Q: The target is a noncanonical pyrimidine nucleotidase of the YjjG family, from Porphyromonas.

Target sequence: MYKTILIDLDDTLWATQQNNKEAIHELYHSEGWSSGYASFDDFWQQYYPNNEELWRLYRHGAITKHELTLRRFTQPLVGFRSYSEDEILELNKHFLHLSSHKTGLIDGAIELLKYLKTLYQVVIISNGFIEVQHCKLEVSGLAPYIDQVVLSEQIGVSKPYKEIFDYALSKTHTRRDEAIMVGDSWDADIQGAQNAKLPSIWFNPSNLPMPQEELRYPVQVATHLSDIPSQLWR

Starting minibinder: MVERWRELGLIDDEEAAFFREWFERLENGDLGGSPDLTPEELAAAQAGFRQAVELPDEDDQEAAIFVPLSLLLRARRRRR

A: Every structure and outcome here comes from prediction, and none from measurement.

Q: The first trial is V67L, in the binder's fourth helix. What does the valine touch, and how does leucine compare?

A: V67 rests against the target's E163 and Y167. The variant ranks about the same as the start, so valine stays. Leucine keeps the contact with E163 but loses Y167, suggesting some tolerance in how a hydrophobic side chain sits here.

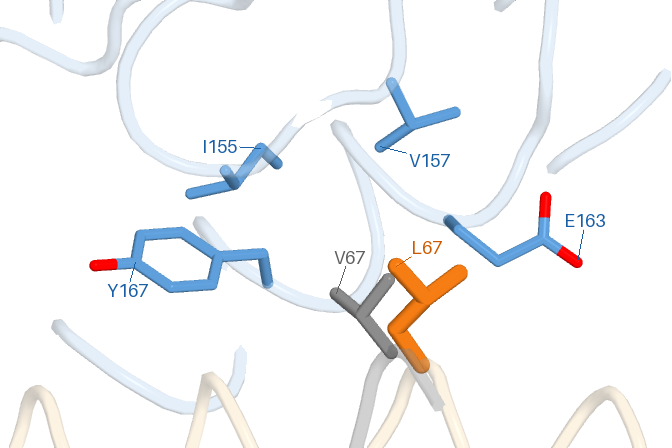
V67L is shown with the old side chain in gray, the new one in orange, and target residues I155, V157, E163 and Y167 in blue. Here and below, any dashes link polar atoms that lie close in one sampled model; the discussion ignores those that don't recur across predictions.

Q: What about D59N, in the same helix?

A: D59 forms a hydrogen bond with the target's H173. The ranking is essentially unchanged, and the mutation is not kept. Asparagine, similar in size but neutral, only grazes H173, so neither the charge nor that bond seems essential in this design.

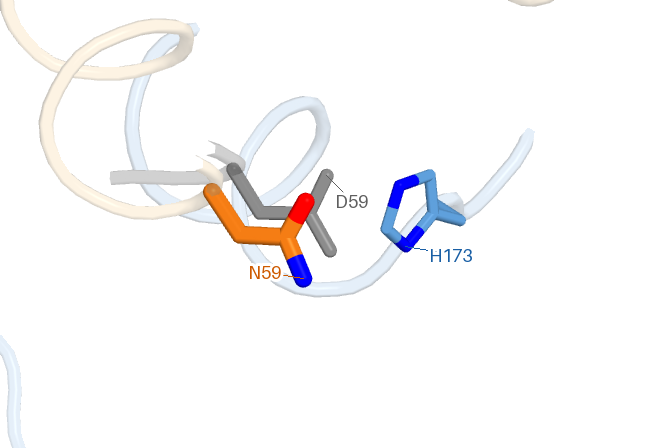
D59N is shown beside the target's H173.

Q: And if that aspartate, with its bond to the target's H173, is lengthened by D59E?

A: This comes out about level with the start, and D59 remains. Glutamate preserves the hydrogen bond and also lies against H173. There appears to be room for an extra methylene group, but no clear reward for it.

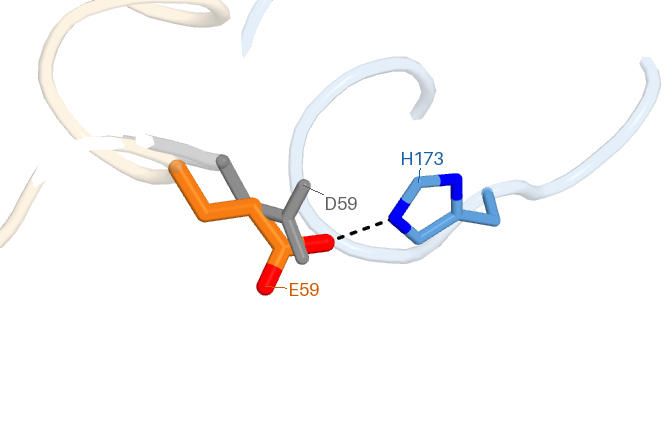
D59E is shown with the target's H173.

Q: How does A63M fare?

A: A63, also in the binder's fourth helix, nestles against the target's Y167, S170 and K171. Methionine ranks lower and is dropped. The variant has no reliably predicted placement on the target, so its contacts cannot be read. A plausible explanation is that alanine fits a tight spot where a long side chain would push the helix away.

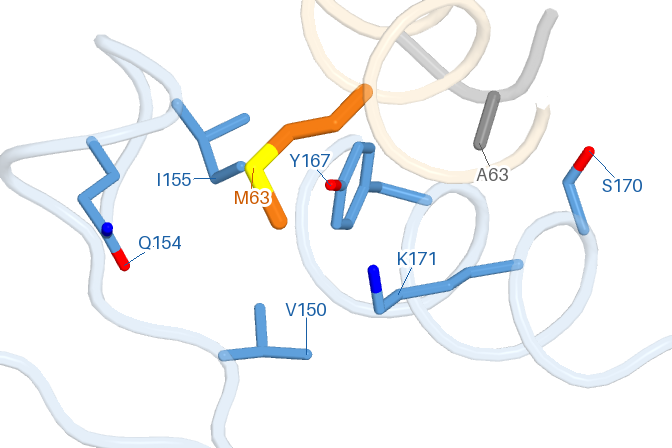
A63M is laid onto the earlier design's pose, with target residues V150, Q154, I155, Y167, S170 and K171.

Q: What happens with R74N, farther along that helix?

A: R74 makes a salt bridge with the target's E163. Replacing it leaves the rank about where it was, so arginine stays. Asparagine hydrogen-bonds to the same glutamate, which may make up for the missing charge pair.

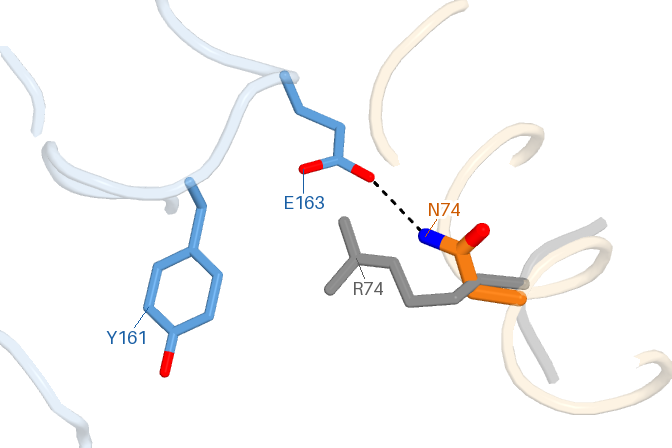
R74N is shown with the target's Y161 and E163.

Q: And S70K?

A: The binder's S70 sits against the target's E163. With lysine the design ranks lower, leaving the start as the best design so far. The prediction settles on no trustworthy arrangement of the complex. Lysine may be too long for a site that suits serine, though there are no dependable contacts to confirm it.

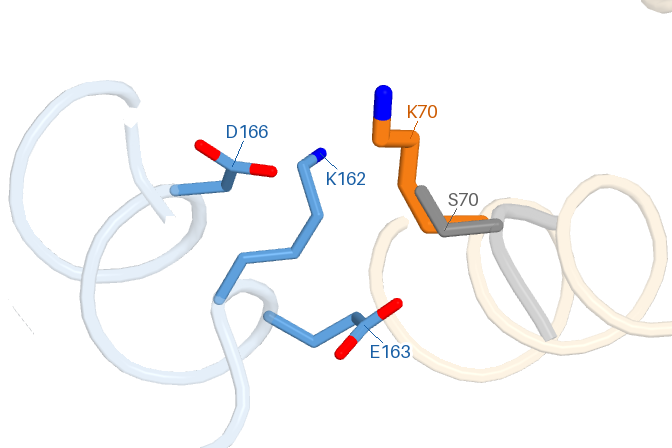
S70K is shown with target residues K162, E163 and D166.

Q: The next trial combines F66L and R77E. Where do they sit, and what follows?

A: Both are in the binder's fourth helix, where F66 leans on the target's D166 and R77 has no lasting contact with the target. The pair ranks far higher, and both mutations are carried forward.

L66 still touches D166, E77 makes no consistent contact, and the binder's R4 loses its hydrogen bond to the target's H173. These contacts do not explain the gain. Leucine might fit more easily than an aromatic ring, or glutamate might ease repulsion in the binder's arginine-rich tail, but neither mutation is tested alone.

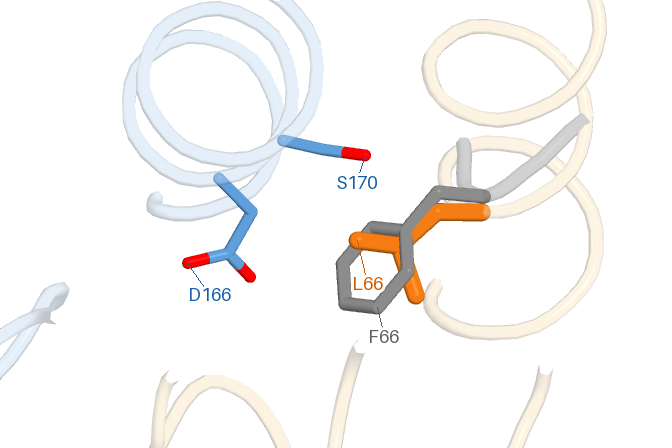
F66L is shown with the target's D166 and S170.

Q: Building on that design, what does E7D do?

A: E7, in the binder's first helix, only brushes the target's R175 at this stage. The variant roughly ties with the best design so far and is set aside. Aspartate has the same charge and the same marginal contact, which probably accounts for the similar result.

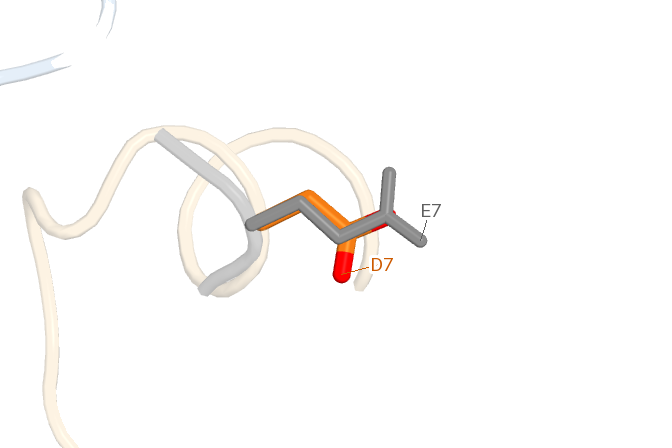
E7D is shown with no target residue near enough to draw.

Q: What about L37Y?

A: L37 lies in a binder loop and does not steadily engage the target. Tyrosine ranks higher, so it joins F66L and R77E. It makes no steady contact either, and the interface offers no explanation. An effect on the loop's own shape is possible.

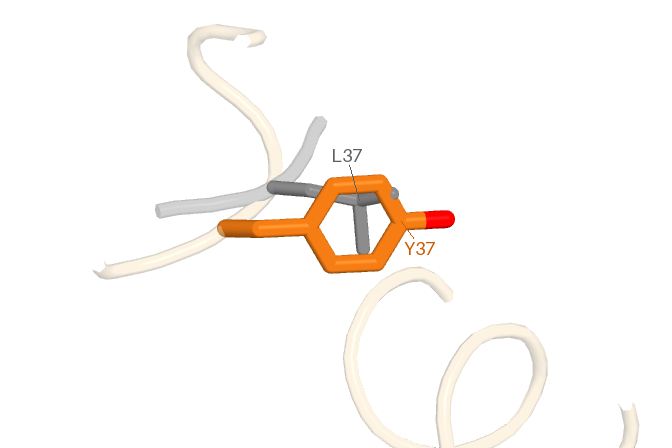
L37Y is shown without target residues, as none lies close enough.

Q: How does R6L compare?

A: R6 is in the binder's first helix, with no regular partner on the target. The ranking hardly moves, and arginine is retained. Leucine finds no partner either, consistent with a position that contributes little to the interface.

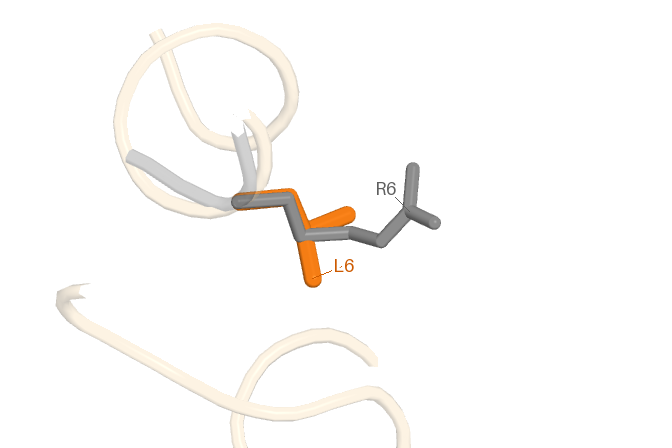
R6L is shown with no target residue in drawing range.

Q: And G33D?

A: G33 is another binder loop residue without a persistent target contact. This mutation ranks higher and becomes part of the best design so far. D33 forms no stable contact itself, but elsewhere the binder's E7 gains a backbone hydrogen bond to the target's R175, while the binder's V67 loses touch with the target's E163. Replacing flexible glycine may restrict the loop and subtly adjust the fold, although that is only an inference.

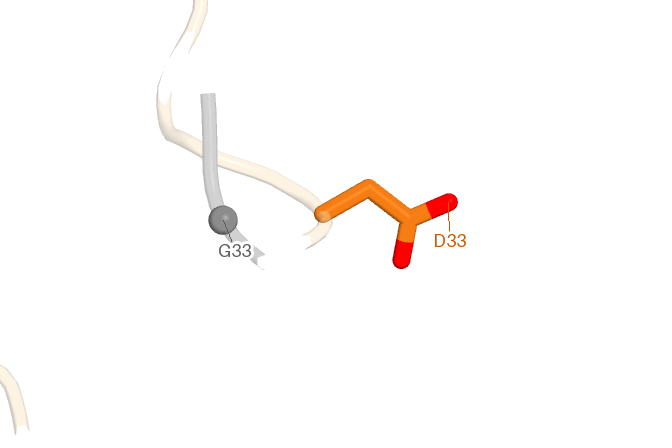
G33D is shown with no target residue close enough to include.

Q: What comes of making D60Q and L71K together?

A: In the binder's fourth helix, D60 forms a salt bridge with the target's K171, and L71 rests on the target's E163. Together the mutations rank lower, and neither is kept.

Q60 only skims the target's Y167 and K171. K71 lies against the target's V157 and E163 and hydrogen-bonds to the backbone of its G156, while the binder's S70 loses the hydrogen bond it has by now formed with E163. The lost polar interactions may outweigh the new contacts, but the cost cannot be assigned to either mutation alone.

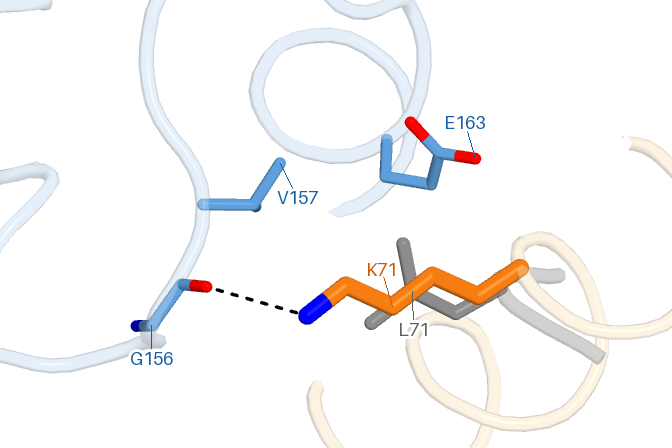
L71K is shown with target residues G156, V157 and E163.

Q: S70K comes up again, now on the best design so far. How does it do here?

A: In this design S70 both touches and hydrogen-bonds to the target's E163. The lysine variant ranks far lower, so serine stays.

K70 lies against the target's E163 and D166 and makes a salt bridge with D166. The binder's A64 and V67 also gain contacts with the target's Y167 and E163, respectively. However, the serine's hydrogen bond is gone, and the new positive charge sits near the target's K162 and R176. Repulsion and crowding probably outweigh the additions, which would fit both trials of this mutation.

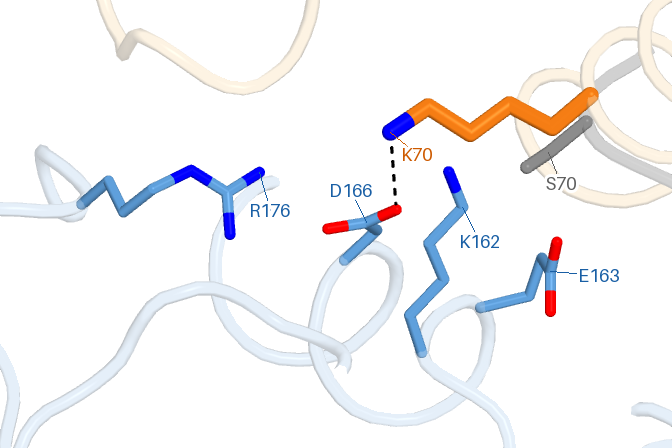
S70K is shown with target residues K162, E163, D166 and R176.

Q: What does D59Y do?

A: Here the binder's D59 lies against the target's H173 and hydrogen-bonds to it. Tyrosine ranks much lower and is discarded. It still touches H173, but without the hydrogen bond, and the bond between the binder's S70 and the target's E163 disappears too. Since asparagine gives up the charge and the H173 bond at no evident cost in the starting design, the likelier problem is the bulky ring disturbing how the helix sits.

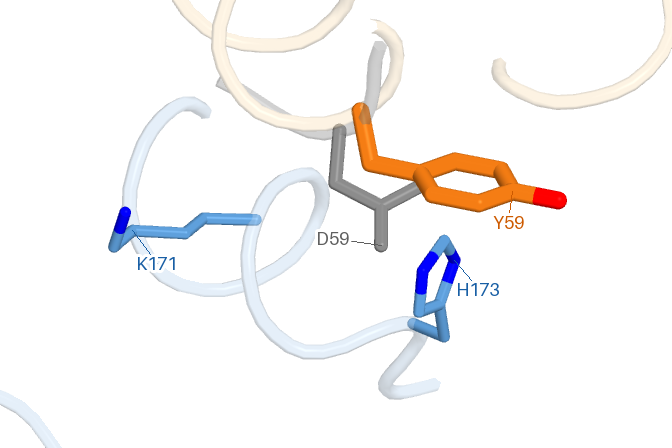
D59Y is shown with the target's K171 and H173.

Q: And L8A, in the binder's first helix?

A: L8 fits against the target's H173, T174 and R175, and its backbone hydrogen-bonds to that of the target's R176. Alanine sends the design far lower in rank, so leucine is retained. The backbone bond survives, but the packing is lost, which suggests that leucine's nonpolar bulk is an important anchor.

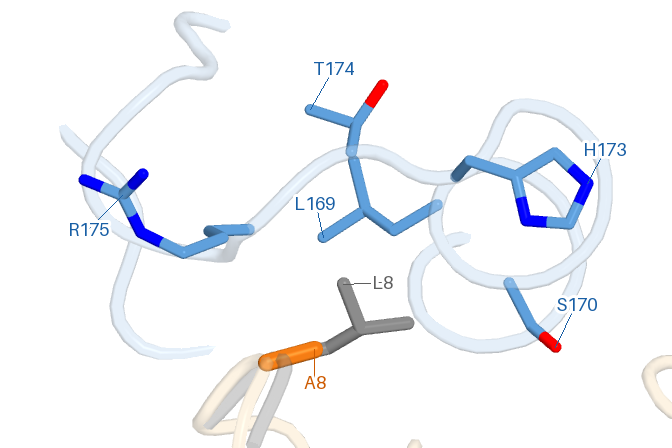
L8A is shown with target residues L169, S170, H173, T174 and R175.

Q: Which design is best overall?

A: The one carrying G33D, L37Y, F66L and R77E. It ranks far higher than the start, and its interface is predicted with confidence.

Final sequence: MVERWRELGLIDDEEAAFFREWFERLENGDLGDSPDYTPEELAAAQAGFRQAVELPDEDDQEAAILVPLSLLLRARERRR

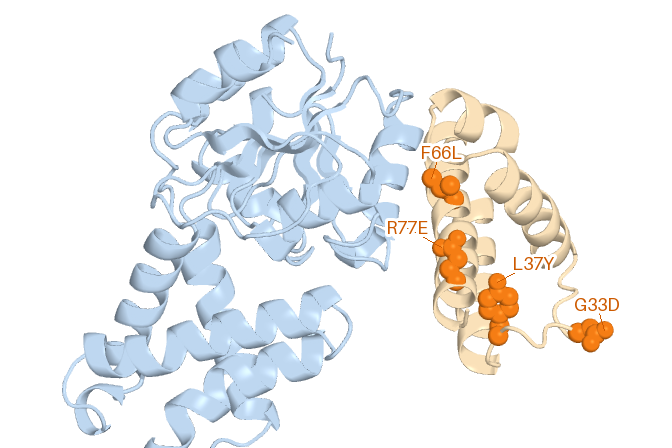
The whole final complex is shown with the target in pale blue, the binder in pale orange, and side chains that differ from the start as orange spheres.

Q: What does this target want from a binder?

A: The predictions favor an interface built on the binder's first and fourth helices. In the first, a substantial hydrophobic side chain at L8 covers the target's H173, T174 and R175. Around it, the binder's R4 and W5 hydrogen-bond to the target's H173 and S170 in the final model. Backbone hydrogen bonds tie binder residues 7 to 9 to the target's R175 and R176, and the binder's L10 rests on the target's L169 and S170.

Along the fourth helix, they favor small residues at A63, against the target's Y167, S170 and K171, and at S70, bonded to its E163. The binder's L66, V67 and L71 supply nonpolar packing, while its D60 and R74 pair with the target's K171 and E163. D60 and L71 seem worth keeping, though they are only tested together. Position 74 also accepts asparagine, and position 59 accepts modestly sized polar side chains.

The predictions disfavor trimming L8, placing bulky residues at 59 or 63, and putting lysine at 70, where even a new salt bridge does not compensate. They also favor attention to the rest of the binder, since among the retained mutations only F66L steadily touches the target.